# Single-residue replacements in a nanobody designed against arsenate reductase

The target is an arsenate reductase from Flammeovirga, or possibly one domain of that protein. Its modelled binding site spans helices and adjoining loops, and mixes aromatic side chains and prolines with charged and polar groups.

Target sequence: MSLSITKRPVILYDSSCPKQSKFAKDVNLKIADLREIEVNACPISERLLVGILEKMRVKPSSVLINEKSPWYRCFSDDFNEMNDVVLVRTLVDFPSLLKTPIVILDEQVFVDPKEEYLPVEELAY

Starting nanobody (VHH) sequence: QVQLVESGGGLVQPGRSLRLSCAASGYTVGSYGMAWYRQAPGKQRELVASIASYGRTFYADSVKGRFTISRDNGKNTVYLQMNSLKPEDTAVYYCNVNDSDYWGQGTQVTVSS

Co-folded model of the target and the binder:
Amino acid sequence: MSLSITKRPVILYDSSCPKQSKFAKDVNLKIADLREIEVNACPISERLLVGILEKMRVKPSSVLINEKSPWYRCFSDDFNEMNDVVLVRTLVDFPSLLKTPIVILDEQVFVDPKEEYLPVEELAY
Amino acid sequence: QVQLVESGGGLVQPGRSLRLSCAASGYTVGSYGMAWYRQAPGKQRELVASIASYGRTFYADSVKGRFTISRDNGKNTVYLQMNSLKPEDTAVYYCNVNDSDYWGQGTQVTVSS
Repeated sequence: MSLSITKRPVILYDSSCPKQSKFAKDVNLKIADLREIEVNACPISERLLVGILEKMRVKPSSVLINEKSPWYRCFSDDFNEMNDVVLVRTLVDFPSLLKTPIVILDEQVFVDPKEEYLPVEELAY
Repeated sequence: QVQLVESGGGLVQPGRSLRLSCAASGYTVGSYGMAWYRQAPGKQRELVASIASYGRTFYADSVKGRFTISRDNGKNTVYLQMNSLKPEDTAVYYCNVNDSDYWGQGTQVTVSS
């Protein structure tokens, strides 16, 4: 049984970063009904983070970790030992640790993608 | 609406102690990560201490062993106990919740002989 991450396309991004804000605008022009989530403005949903982890289960958790976060060295020795529950709570507590932008489209998770690699034509049909 | 109010700063001599308080509204202390930052004149704001929602703490090397972060969920308040204060600890101290963009006015700590 496959669980849906979201009903709508989603972008998670850091709106304090001009590059990410521009990316979010560009993606919004190509993807109808895009839900924008500013990770720097409101707590990230635990349910959403769990869904992202489930879709990326076979990949190292480091794919989701922003090594440029001021919090990275506070936790860097621990990420390999964290279970998913602690990892989710850590990302909720310190959202700059989450690598952004993240696009969720058609039950696929794209971490820090280039715009041209998004499968936007799948929504048109 | 999130509001964070720092207090407890002051002018003290080197070697003395101060306890800073951060009263929060609009967030429940203990439900999210909390941190203390400081900013000295002409410098960038720097992380001093943090406490995760699950209780893990972190301290900057410059304050490790001298400062202690703690929280009282019943008072919805986070504390920074600062012992053995040095002139280089002089700064405006800010608390922050959830690595957010919300910042209070801060509280001035001045350590001078």

All structures and outcomes here are computed predictions, and none comes from an experiment. Residues are numbered sequentially along each chain, not by an antibody scheme. Each mutant alters the nanobody and is compared with the parent sequence, meaning the best design up to that point.

## p.Ala35Leu

Ala35 in CDR1 rests against target Trp71, and this replacement enlarges it to leucine. The mutant is strongly disfavored by the calculation. No reliable binding pose emerges, possibly because the space beside the indole ring fits a methyl group but little more.

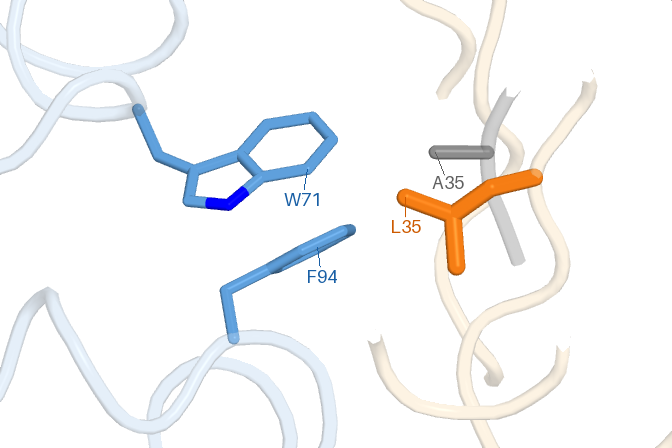
The p.Ala35Leu site, with the old side chain in gray, the new one in orange, and target Trp71 and Phe94 in blue. Only one of the repeated predictions is pictured each time, with dashes for its possible hydrogen bonds; only those that persist from model to model count as bonds in the text.

## p.Ser53Arg

Arginine replaces Ser53 in CDR2, which hydrogen-bonds to target Arg89 and Asp93 and also reaches Asp93 through its backbone. The calculation heavily disfavors the change and gives no dependable complex. Although arginine could pair with Asp93, it probably crowds a compact polar site and puts positive charge beside Arg89.

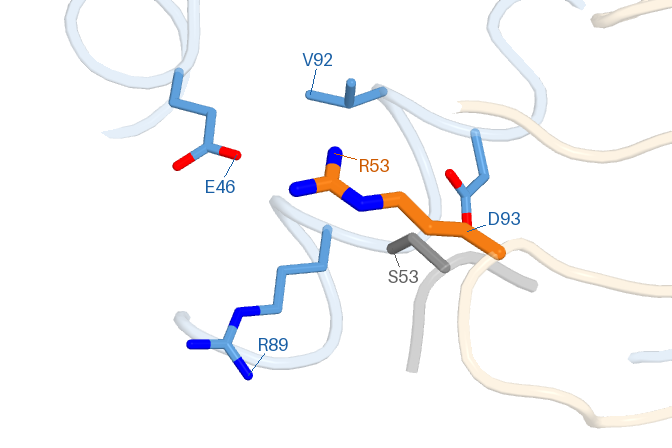
The p.Ser53Arg site with target Glu46, Arg89, Val92 and Asp93.

## p.Gly33Lys

Gly33 in CDR1, whose backbone hydrogen-bonds to target Asp93, becomes lysine. This mutant is disfavored by a wide margin, and its placement on the target is uncertain. The backbone's close approach may leave no room for a long side chain, even one of complementary charge.

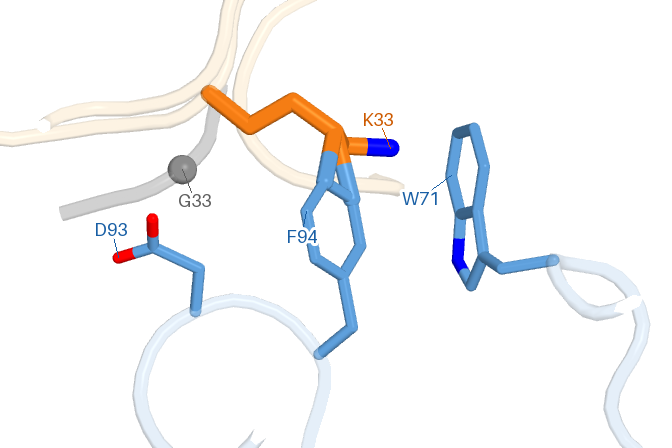
The p.Gly33Lys site with target Trp71, Asp93 and Phe94.

## p.Phe58Ile

Phe58 in CDR2 lies against target Cys74 and is exchanged for isoleucine. The calculation strongly disfavors the mutant, leaving no trustworthy pose to inspect. Both residues are hydrophobic, so shape is the likelier cause: isoleucine branches next to the backbone and may fit poorly here.

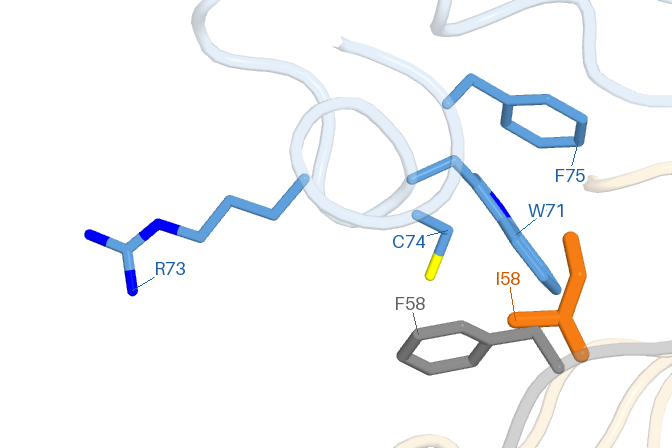
The p.Phe58Ile site with target Trp71, Arg73, Cys74 and Phe75.

## p.Ser100Asn

Asparagine replaces Ser100 in CDR3, which only grazes target Asn40. The mutant is favored by the calculation and becomes the parent sequence. Its contact with Asn40 is just as marginal, so although the amide offers longer polar reach, the contacts do not explain the gain.

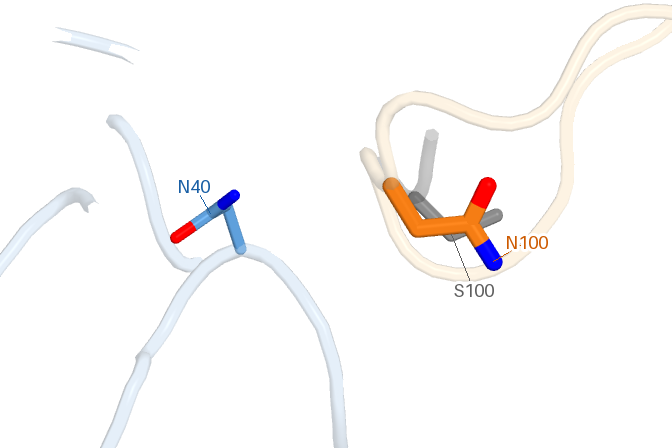
The p.Ser100Asn site with target Asn40.

## p.Ser53Tyr

Ser53, still hydrogen-bonded to target Arg89 and Asp93, now becomes tyrosine. The replacement is strongly disfavored, and no convincing pose is found. Tyrosine keeps a hydroxyl but carries it at the far end of a ring. Together with the arginine mutant, this suggests that the position needs a short side chain.

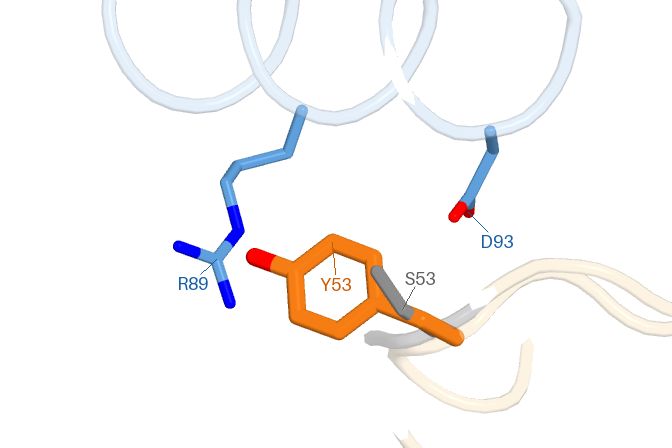
The p.Ser53Tyr site with target Arg89 and Asp93.

## p.Phe58Asn

Here the Phe58 ring, which contacts target Cys74, gives way to a small polar amide. The calculation favors this mutant, and Asn58 joins Asn100 in the parent sequence. Asn58 still lies against Cys74, so that contact needs no aromatic ring. Unlike isoleucine, asparagine is unbranched at its first side-chain carbon, which may explain why it fits, though not why it surpasses phenylalanine.

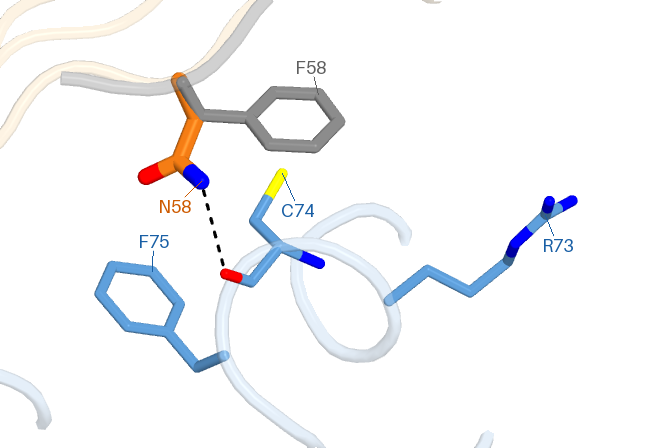
The p.Phe58Asn site with target Arg73, Cys74 and Phe75.

## p.Ser31Glu

Glutamate replaces Ser31 in CDR1, whose backbone hydrogen-bonds to target Arg89. The calculation is essentially indifferent, and the parent sequence stands. Glu31 keeps the backbone bond but forms no salt bridge with Arg89, suggesting that its side chain points away from the target.

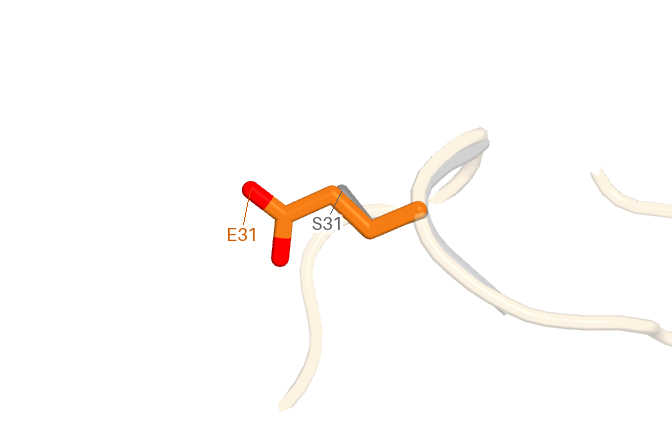
The p.Ser31Glu site, with no target residue close enough to be drawn.

## p.Met34Ala

Met34 in CDR1, in glancing contact with target Phe94, is shortened to alanine. The mutant is neither favored nor disfavored and is not carried forward. The same faint contact persists, so the methionine side chain probably contributes little to the interface.

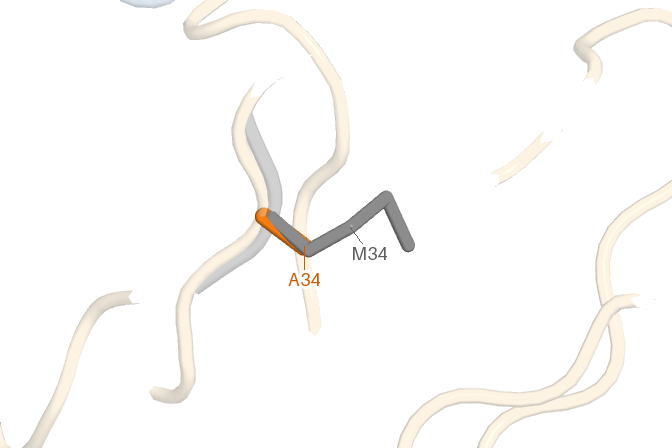
The p.Met34Ala site, with no target residue near enough to be shown.

## p.Ser31Gln

Ser31, with its backbone bond to target Arg89, next becomes glutamine. The outcome is about level with the parent sequence, which keeps serine. The bond again survives, consistent with a position that acts through its main chain.

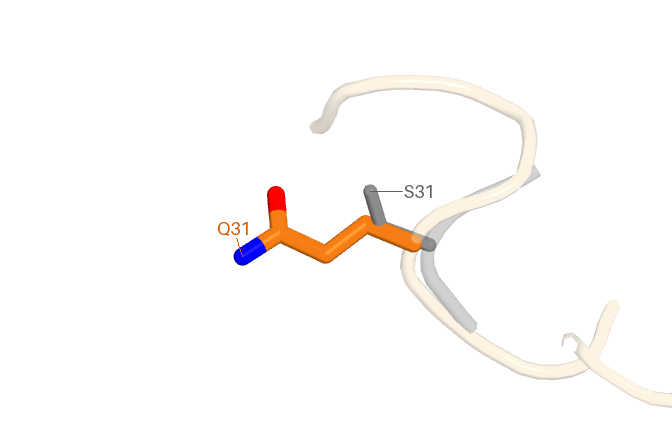
The p.Ser31Gln site, with no target residue within drawing distance.

## p.Tyr54Asp

Aspartate replaces Tyr54 in CDR2, which lies across target Val86, Arg89 and Thr90 and hydrogen-bonds to Thr90. The calculation sharply disfavors the mutant and cannot place it reliably. Any attraction to Arg89 seems insufficient to make up for a side chain long enough to cover this helix and bond to Thr90.

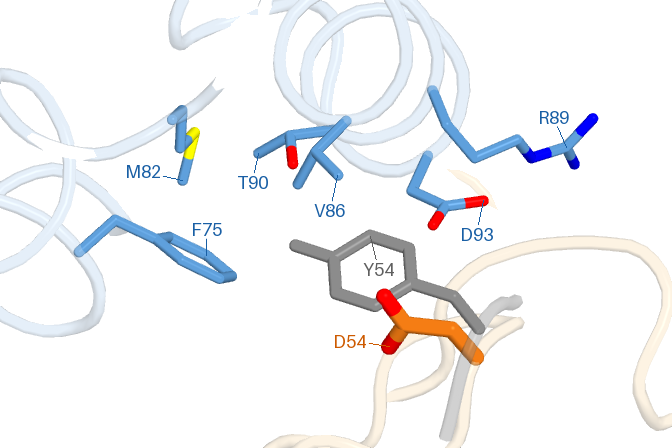
The p.Tyr54Asp site with target residues including Val86, Arg89, Thr90 and Asp93.

## p.Tyr27Leu

Tyr27 in CDR1 sits against target Pro43 and is changed to leucine. This mutant is disfavored by the calculation. Leu27 makes no consistent target contact. Nanobody Tyr32 also loses target Val92, and nanobody Asn98 loses its hydrogen bonds to the backbone of target Val92 and Asp93, although nanobody Ser50 gains contact with target Phe94. Aromatic rings stack well on proline, and this pairing may steady the neighboring loops.

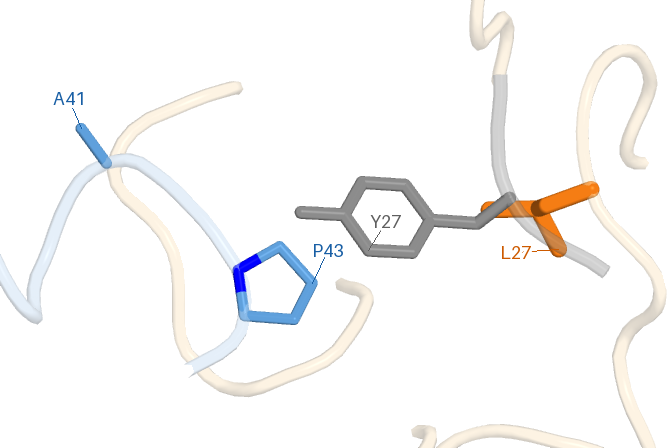
The p.Tyr27Leu site with target Ala41 and Pro43.

## p.Tyr54Phe

This replacement removes only the hydroxyl of Tyr54, the residue that covers target Val86, Arg89 and Thr90 and hydrogen-bonds to Thr90. The mutant is strongly disfavored. Phe54 retains only the Arg89 contact, and a new hydrogen bond from nanobody Tyr37 to target Trp71 does not compensate. The hydroxyl probably anchors the ring along the helix, so an aromatic side chain alone is not enough.

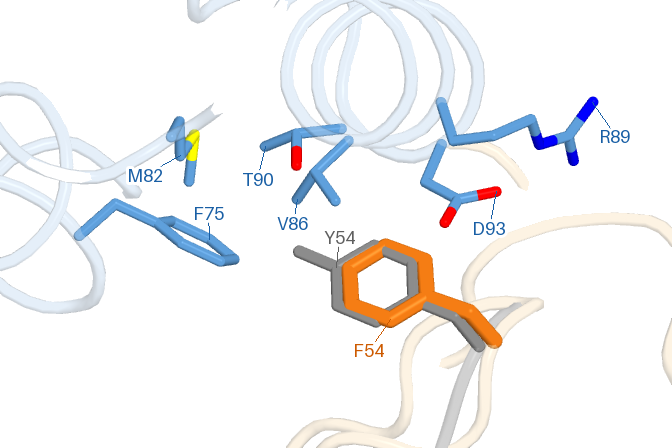
The p.Tyr54Phe site with target residues including Val86, Arg89 and Thr90.

## p.Asp99Arg

Arginine reverses the charge of Asp99 in CDR3, which hydrogen-bonds to target Trp71 and to the side chain and backbone of target Ser96, while nestling against Trp71, Phe94 and Pro95. The calculation heavily disfavors this replacement. Arg99 contacts target Pro43 instead, nanobody Tyr27 loses that proline, and nanobody Asp101 loses its hydrogen bond to target Asn40. The site appears to suit a short hydrogen-bond acceptor, a role that a long, positively charged donor cannot fill.

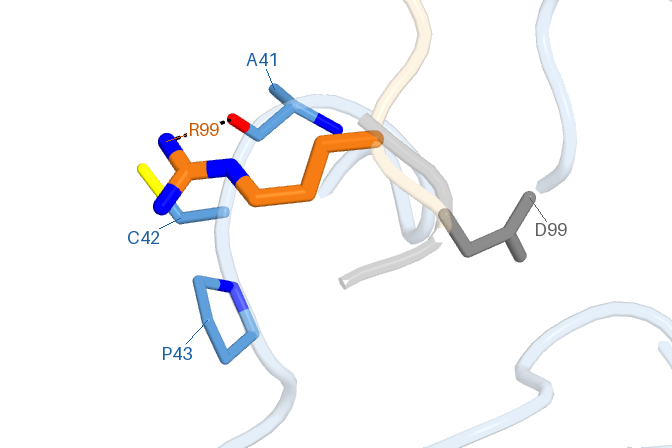
The p.Asp99Arg site with target Ala41, Cys42 and Pro43, with the old binder laid onto the new pose.

## p.Ser50Gly

Glycine removes the side chain of Ser50 in CDR2, which rests on target Trp71. The change is favored by the calculation and enters the parent sequence. Gly50 only brushes Trp71, while nanobody Asn100 gains a hydrogen bond to the backbone of target Ala41. Nanobody Tyr37 and Asp99 no longer pack against Trp71, nor nanobody Arg56 against target Asp78. The extra room may let the interface settle more comfortably, although these mixed changes point to no single cause.

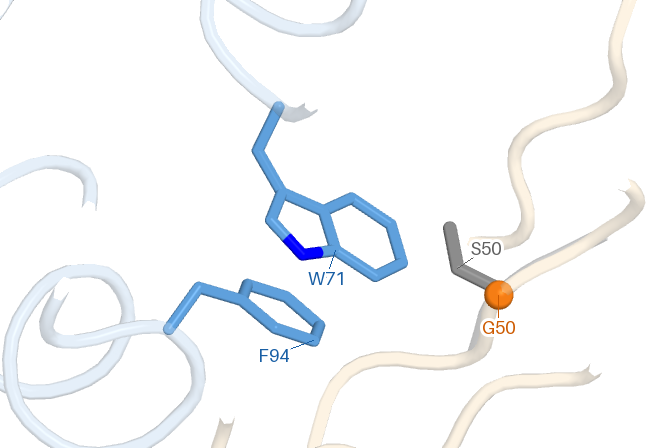
The p.Ser50Gly site with target Trp71 and Phe94.

## p.Asn58Phe

Asn58, in contact with target Cys74, reverts to phenylalanine, now alongside Gly50 in the nanobody. The calculation shows no clear preference, so asparagine stays. The ring touches target Trp71 and Phe75 as well as Cys74, yet the broader contact brings no predicted benefit. The earlier advantage of asparagine may depend on the residue at position 50.

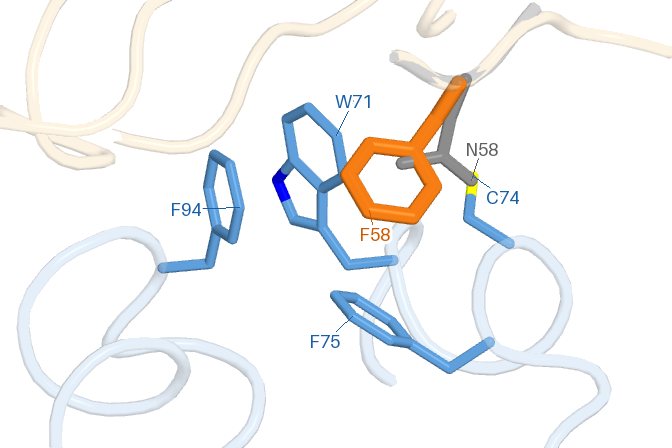
The p.Asn58Phe site with target Trp71, Cys74, Phe75 and Phe94.

## p.Gly50Asp

Aspartate replaces Gly50, which makes only light contact with target Trp71. The mutant is strongly disfavored and yields no credible pose. With glycine preferred even to serine, a larger, charged group probably crowds this aromatic patch and is costly to shield from water.

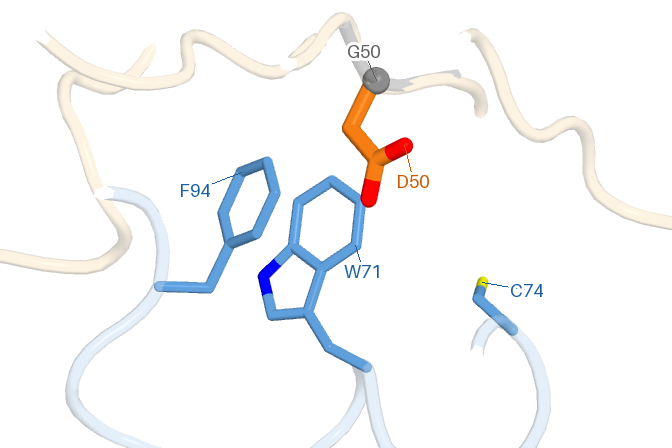
The p.Gly50Asp site with target Trp71, Cys74 and Phe94, with the mutant laid onto the earlier design's pose.

## p.Ser50Gly + p.Phe58Asn + p.Ser100Asn

The best design overall carries these three replacements. The calculation strongly favors it over the starting nanobody and predicts its interface with confidence.

Final sequence: QVQLVESGGGLVQPGRSLRLSCAASGYTVGSYGMAWYRQAPGKQRELVAGIASYGRTNYADSVKGRFTISRDNGKNTVYLQMNSLKPEDTAVYYCNVNDNDYWGQGTQVTVSS

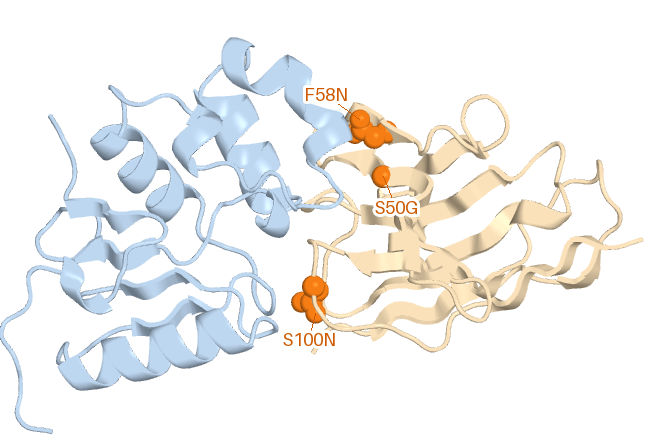
The whole final complex, with the target in pale blue, the nanobody in pale orange, and the side chains that differ from the start as orange spheres.

## What this target asks of a binder

The predictions favor compact residues at the polar center of the interface: Gly33 and Ser53 against target Asp93, and Asp99 bonded to target Trp71 and Ser96. They also favor Tyr54, with both ring and hydroxyl, on the target helix bearing Thr90, and an aromatic Tyr27 on target Pro43. Nanobody Arg56 forms a salt bridge with target Asp78, and nanobody Asn98 and Asp101 supply further hydrogen bonds, although no mutant tests these positions.

Beside target Trp71, the preference is for very small residues, namely Ala35 and Gly50. Nanobody position 58 accepts asparagine or phenylalanine, position 100 prefers asparagine to serine, and positions 31 and 34 tolerate the replacements tried without benefit.

The predictions argue against bulky side chains at nanobody positions 33, 35 and 53, aspartate at 50, isoleucine at 58, arginine at 99, and loss of the tyrosine at 27 or 54. A nearby opposite charge on the target is not by itself a reason to add a charged residue, since predicted binding here appears to depend more on side-chain size and hydrogen-bond geometry.